# Nanobody variants against the bacterial ribonuclease P protein

Target, the protein component of bacterial ribonuclease P: MIWSIRERRTFDELVRRGSRVRTATLWCTCLPLPDSTPPRVAFAIGRAVGSAVVRNRLRRRLRMLISAEQLPPGLYLLGARPPVTKRTFEELRMEVQALCERIRAAQIRAAQIRGVT

Starting nanobody: DVQLVESGGGLVQPGGSLRLSCAASGFTQSIRVMGWFRQAPGKEREFIGAILVDIGLTYYAVSEKGRFTISRDNSKNTLYLQMNSLRPEDTAVYYCAARGEGLPETKRENYDYWGQGTLVTVSS

Co-folded model of the target and the binder:
Amino acid sequence: MIWSIRERRTFDELVRRGSRVRTATLWCTCLPLPDSTPPRVAFAIGRAVGSAVVRNRLRRRLRMLISAEQLPPGLYLLGARPPVTKRTFEELRMEVQALCERIRAAQIRAAQIRGVT
Amino acid sequence: DVQLVESGGGLVQPGGSLRLSCAASGFTQSIRVMGWFRQAPGKEREFIGAILVDIGLTYYAVSEKGRFTISRDNSKNTLYLQMNSLRPEDTAVYYCAARGEGLPETKRENYDYWGQGTLVTVSS
């Protein structure tokens, strides 16, 4: 994916204002943008997770699984810890489902806090 | 098991520029995020910005209005902070910090390793 200056400043906002969620082997920083286009997902899957072949396979599986979850419009940085490579596909699917439930819960809480102010 | 050493601090006139370096050594393969903080006299240590080491993405505090740029030399395990258009209120001790978890963070309690700091003084 190509990163522009505008994308870098959007990433600053994501990290600064985003909610942080995790499961056993996955994590996500997420920021809802209800007026924006469909969800944009970036992957933070580095060398600690495995070889380039392993990382590319994981990224493809995660992209497919995340797409099926129908996340709300917003920005998402999705990362993984090394133990993720020990997951079967079904185990990974269940963990992605759990992560997305936590993402939705965190976004609801964040919206309630903003609504008060 | 990870050591961070800052350098490049000193006295600079307002409007000037300065480049800080942070050399990482030890078990550097454990580092996932590197960043810069600063602490002005009598104030809390504040986040400036950081980089996700493995993918090269940077992020900055809201207070940074584009005067500072973070970069990293992957081959040397060295983090840089380029500071331009310096002002007296930028006078502080600047700290390098690192984190073993890949999740990006902005709070000092979420960083695992710290340097000793380098003093930057911006004065006429």

The site runs from a target helix carrying Phe11, Asp12, Val15 and Arg16, across strands bearing Arg20, Trp27, Ala44 and Leu77, to Gly46 and Arg47. The starting nanobody meets it with CDR2, CDR3 and a short stretch of framework. Numbering is sequential along each chain and follows no antibody scheme. All structures and outcomes here are model predictions, untested by experiment.

## Step 1: Asp54 to Ser

Asp54, in the binder's CDR2, rests against target Gly46. With serine there, predicted binding is greatly reduced, and the starting sequence remains the working design. The variant has no reliable placement. A plausible cause is the loss of negative charge near target Arg47.

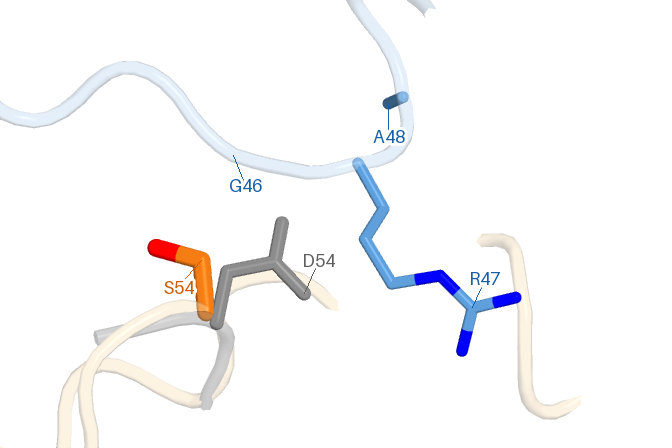
Asp54 to Ser, overlaid on the earlier pose near target Gly46, Arg47 and Ala48, with the old side chain gray, the new one orange and target residues blue. In every panel, a dashed line is a polar contact in that particular model; only those that persist from model to model count as bonds in the text.

## Step 2: Ile55 to Glu

The binder's Ile55, also in CDR2, lies against target Ala44. Predicted binding is improved, and Glu55 enters the working design. The glutamate only grazes Ala44, so direct contact does not explain the gain. Its charge may suit this arginine-rich target.

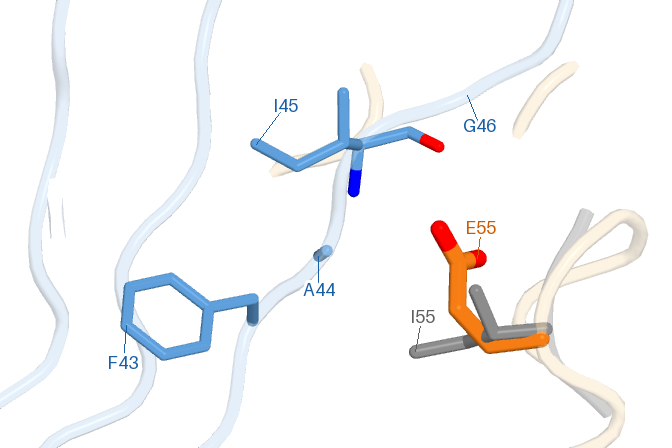
Ile55 to Glu beside target Phe43, Ala44, Ile45 and Gly46.

## Step 3: Gly102 to Asp

Gly102 in CDR3 just brushes target Trp27. The change sharply reduces predicted binding and is dropped. No dependable binding geometry emerges. The loop may need glycine's flexibility, or may lack room for a charged group beside the tryptophan ring.

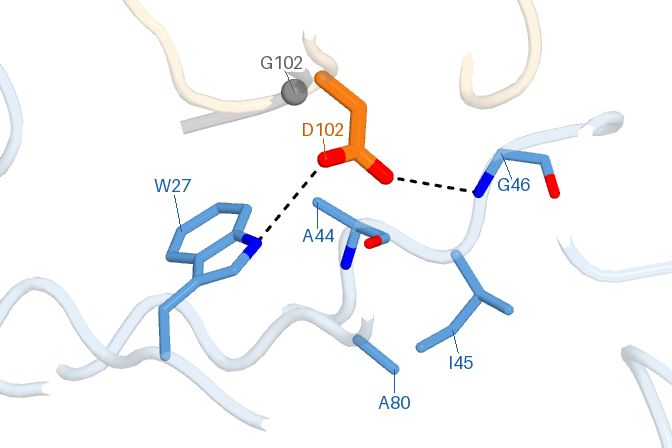
Gly102 to Asp near target Trp27, Ala44 and Ala80.

## Step 4: Leu57 to Phe and Gly102 to Asp

Leu57 in CDR2 contacts target Phe11, while the binder's Gly102 sits at the edge of target Trp27. Predicted binding is greatly reduced, and neither change is kept. The modelled complex is uncertain. Asp102 was damaging alone, so this pair says little about phenylalanine.

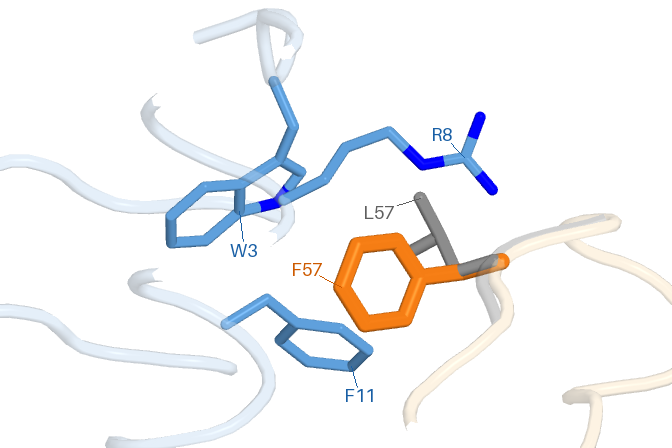
Leu57 to Phe, overlaid on the earlier pose near target Trp3, Arg8 and Phe11.

## Step 5: Tyr59 to Ile and Glu105 to Tyr

Tyr59 in CDR2 lies along target Asp12 and Val15, and Glu105 in CDR3 forms a salt bridge with target Arg20. A large reduction in predicted binding follows, so both original residues stay. The variant's contacts cannot be trusted. Losing the ring against the helix, the charge pair, or both could be responsible.

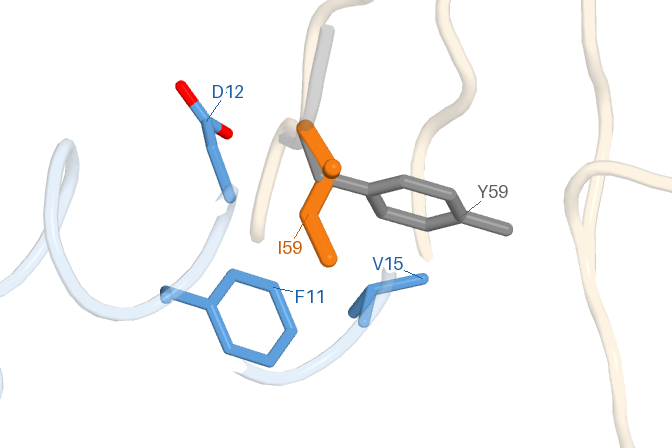
Tyr59 to Ile, overlaid on the earlier pose with target Phe11, Asp12 and Val15.

## Step 6: Leu52 to Phe and Asp54 to Gly

In the working design's CDR2, Leu52 has no consistent target partner, and Asp54 now forms a salt bridge with target Arg47. Together the changes greatly reduce predicted binding and are set aside. The binder finds no convincing position. Removal of the acid is a likely contributor, although this step cannot separate the two changes.

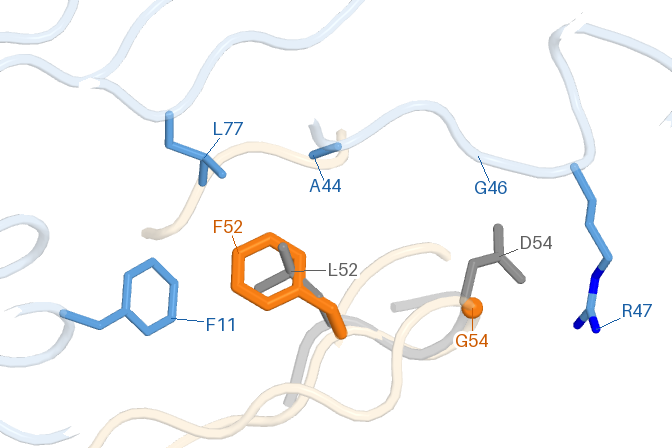
Leu52 to Phe and Asp54 to Gly, overlaid on the earlier pose near target Phe11, Ala44, Arg47 and Leu77.

## Step 7: Leu57 to Phe

The binder's Leu57, which touches target Phe11, now changes alone. Predicted binding is greatly reduced, and the working design keeps leucine. There is no reliable structure to interpret, but the larger, stiffer ring may fit poorly with the rest of the interface as it stands.

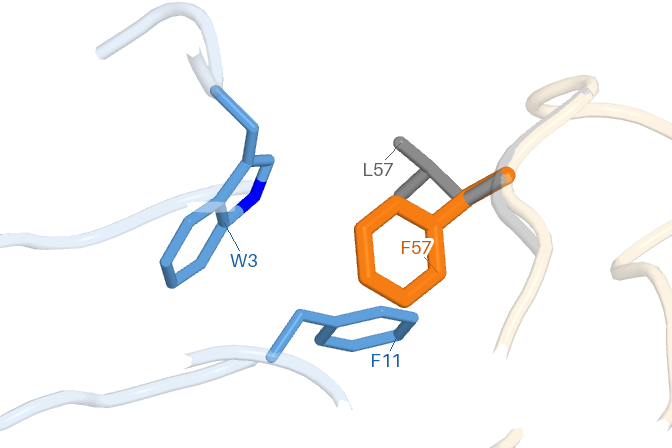
Leu57 to Phe, overlaid on the earlier pose beside target Trp3 and Phe11.

## Step 8: Glu105 to Lys

This change reverses the charge of the CDR3 residue paired with target Arg20. Predicted binding falls steeply, so Glu105 stays. Although the variant's placement is unresolved, lysine would be expected to turn an attraction into a repulsion.

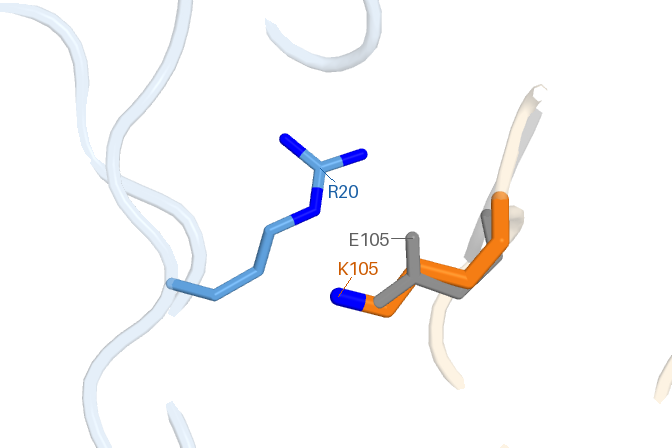
Glu105 to Lys, overlaid on the earlier pose beside target Arg20.

## Step 9: Leu103 to Trp

Leu103 in CDR3 makes only glancing contact with target Thr29 in the working design. Tryptophan greatly reduces predicted binding and is not retained. No well-defined complex results, perhaps because the indole is too bulky for the space over the target's strands.

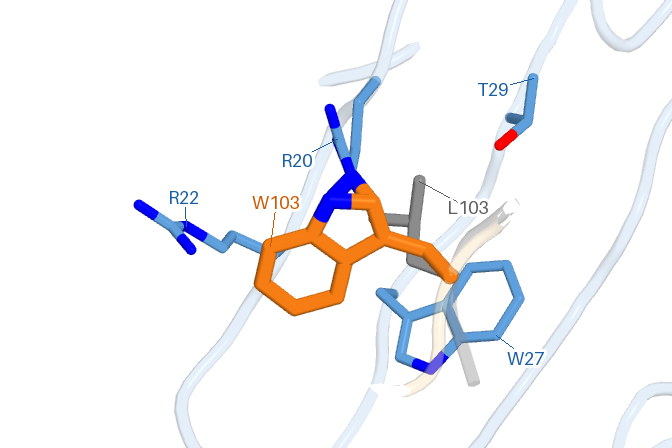
Leu103 to Trp among target Arg20, Arg22, Trp27 and Thr29.

## Step 10: Arg32 to Leu

Arg32 in CDR1 has no persistent contact with the target at this stage. Predicted binding is reduced, and arginine stays. The leucine lightly touches target Gly46, which does not explain the loss.

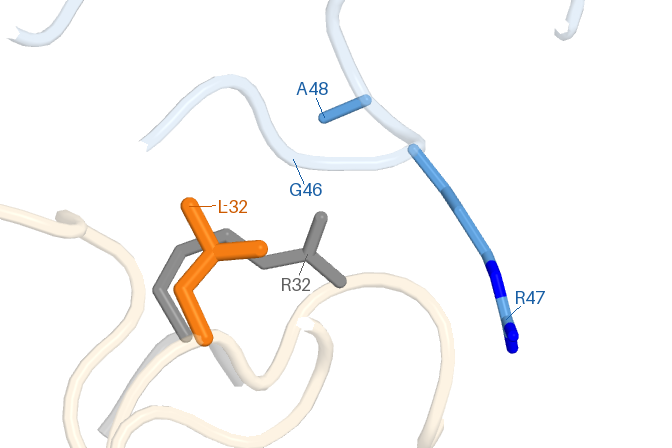
Arg32 to Leu near target Gly46, Arg47 and Ala48.

## Step 11: Asp54 to Gly

The binder's Asp54, partner of target Arg47, loses its side chain while Leu52 is left in place. Predicted binding is greatly reduced, and the change is discarded. The binding geometry is again uncertain. Glycine alone is thus enough for a loss like that in step 6 and, like serine, points to a need for the carboxylate.

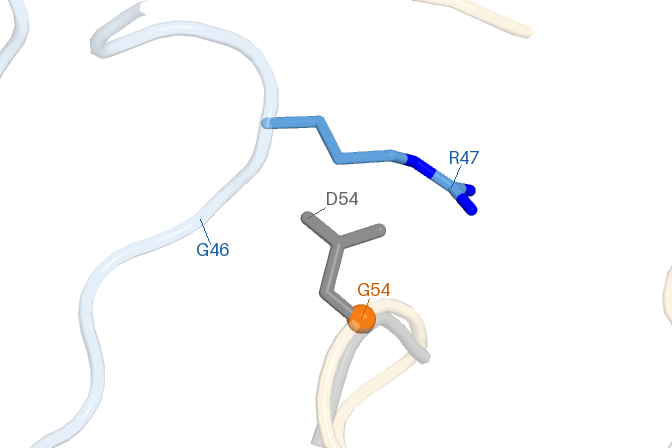
Asp54 to Gly, overlaid on the earlier pose with target Gly46 and Arg47.

## Step 12: Glu105 to Phe

An uncharged ring replaces the CDR3 glutamate that pairs with target Arg20. The reduction in predicted binding is large, and the working design stays as it is. The variant cannot be placed reliably. Since phenylalanine and lysine both fare badly, the missing salt bridge is a simpler explanation than repulsion alone.

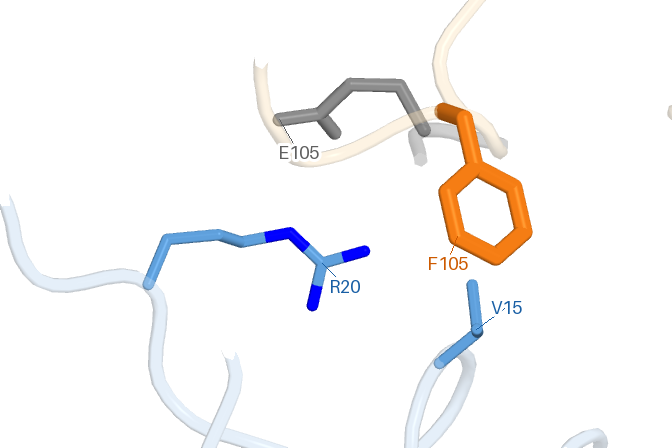
Glu105 to Phe, overlaid on the earlier pose near target Val15 and Arg20.

## Step 13: Leu57 to Phe and Leu103 to Pro

The binder's Leu57 rests on target Phe11, and its Leu103 skims target Thr29. Predicted binding is improved, and both changes join the working design. Phe57 now nestles among target Trp3, Phe11, Ala42 and Leu77, while Pro103 lies against target Trp27. Target Arg22 loses a salt bridge with the binder's Glu101, but is also freed from a close like-charge approach by the binder's Arg99.

Phe57 alone was strongly unfavorable, so its effect depends on position 103. Proline may reshape CDR3 so that the binder settles with room for the ring. Its own contribution is unknown, as it is not tried alone.

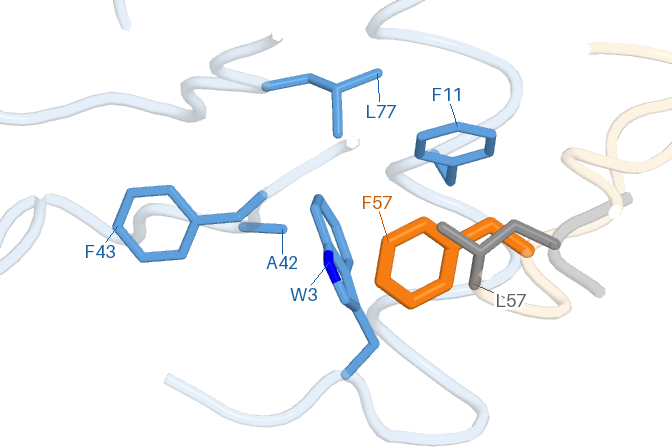
Leu57 to Phe among target Trp3, Phe11, Ala42, Phe43 and Leu77.

## Step 14: Thr28 to Arg

Thr28 in CDR1 makes a backbone hydrogen bond to target Arg47. The change improves predicted binding and is carried forward. Arg28 has no lasting target contact, but the binder's Arg72 no longer sits close to target Arg47. Relief of that repulsion may be an indirect source of the gain.

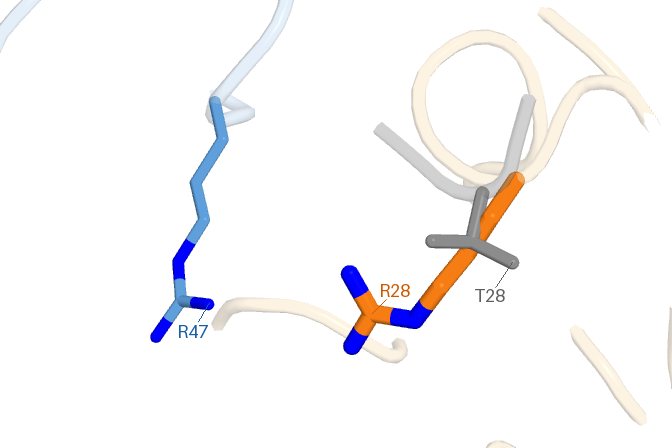
Thr28 to Arg with target Arg47.

## Step 15: Gln29 to Lys and Arg32 to Leu

In CDR1, Gln29 grazes target Ala48, and Arg32 now rests against target Gly46. Predicted binding is reduced, so neither change is adopted. Lys29 forms a hydrogen bond with Ala48, backbone to backbone, and Leu32 brushes target Trp27, Ala44 and Gly46.

Elsewhere in the binder, Leu52 gains contact with target Phe11 and Glu101 pairs with target Arg81, but Asp54 loses its packing against Gly46. That disturbance may outweigh the additions. Leu32 was also unfavorable alone, while the effect of Lys29 is not isolated.

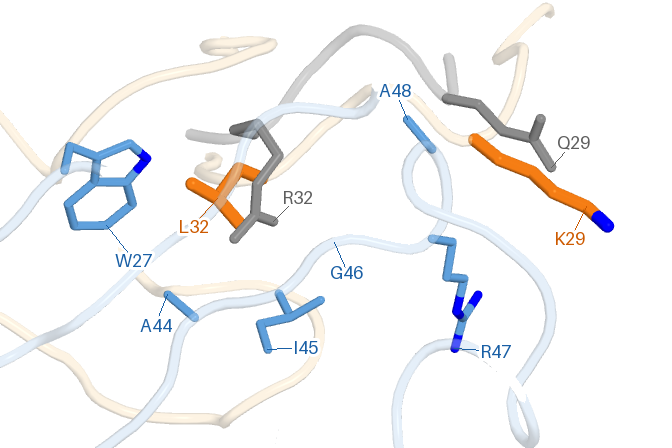
Gln29 to Lys and Arg32 to Leu near target Trp27, Ala44, Gly46 and Ala48.

## Step 16: Glu55 to Arg

The binder's Glu55 now lies against target Ala44 and hydrogen bonds to the backbone of target Ile45. With arginine, predicted binding is greatly reduced, and glutamate is retained. No trustworthy arrangement emerges. Arginine cannot replace glutamate as a hydrogen bond acceptor, and its charge probably clashes with the basic target, consistent with the acid also outranking isoleucine.

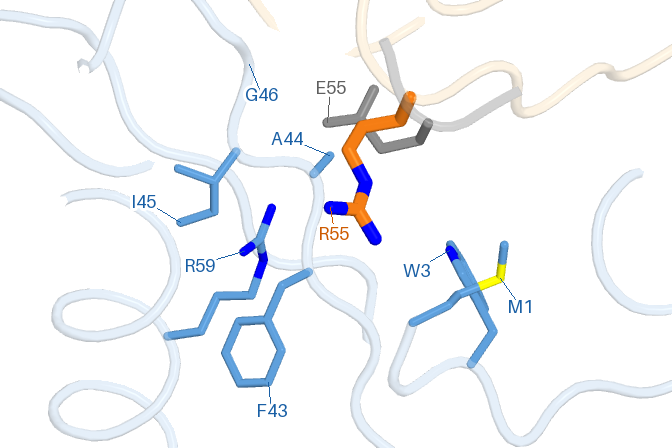
Glu55 to Arg near target Trp3, Ala44, Ile45 and Arg59.

## Step 17: Asp54 to Asn

The binder's Asp54 sits against target Gly46 and Arg47, holding the latter through a salt bridge and a hydrogen bond to its backbone. Predicted binding is reduced, and aspartate stays. Asn54 makes only faint contact with target Ile45, Gly46 and Arg47. Asparagine keeps roughly the same shape without the charge, which suggests that charge matters here, in agreement with the serine and glycine variants.

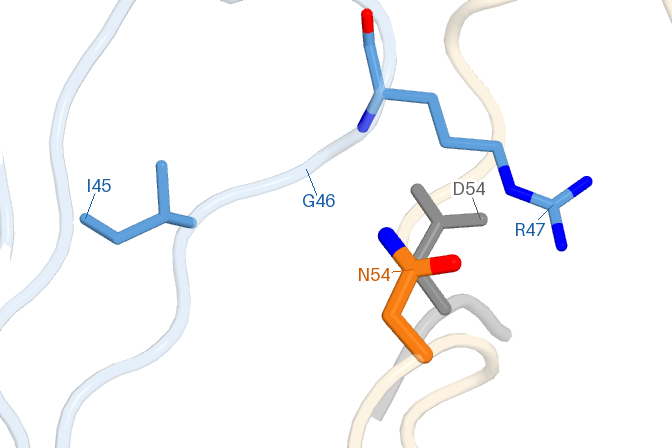
Asp54 to Asn beside target Ile45, Gly46 and Arg47.

## The final design: Thr28 to Arg, Ile55 to Glu, Leu57 to Phe and Leu103 to Pro

The working design from step 14 ranks best overall. Its predicted binding is greatly improved over the start, and its interface is modelled with confidence.

Final sequence: DVQLVESGGGLVQPGGSLRLSCAASGFRQSIRVMGWFRQAPGKEREFIGAILVDEGFTYYAVSEKGRFTISRDNSKNTLYLQMNSLRPEDTAVYYCAARGEGPPETKRENYDYWGQGTLVTVSS

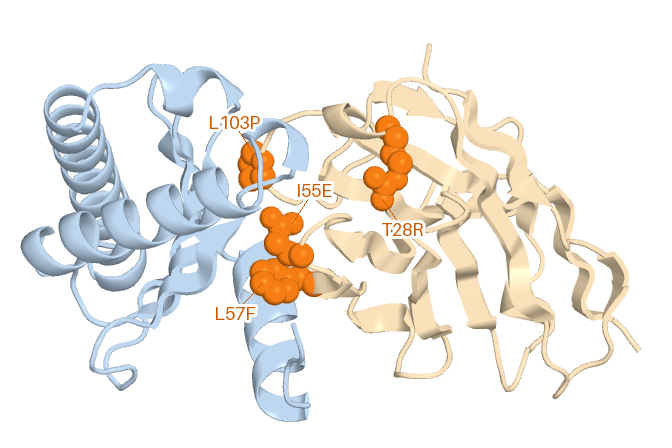
The whole final complex, with the target pale blue, the binder pale orange and the side chains that differ from the start as orange spheres.

## What this target wants from a binder

The predictions favor acidic side chains flanking a hydrophobic center. On one side, the binder's Asp54 pairs with target Arg47, and its Glu55 reaches the backbone of target Ile45. On the other, its Glu105 pairs with target Arg20.

Between them, the binder's aromatic Phe57 and Tyr59 cover the patch around target Phe11, and its compact Pro103 and Pro104 lie on target Trp27. Phe57 is favored only in combination with Pro103. The predictions also favor glycine at binder position 102 and arginine at 28 and 32, although direct contacts do little to explain those arginines.

The changes to avoid in the binder are removing the acid at 54 or 105, placing a positive charge at 55 or 105, and introducing aspartate at 102, tryptophan at 103 or leucine at 32.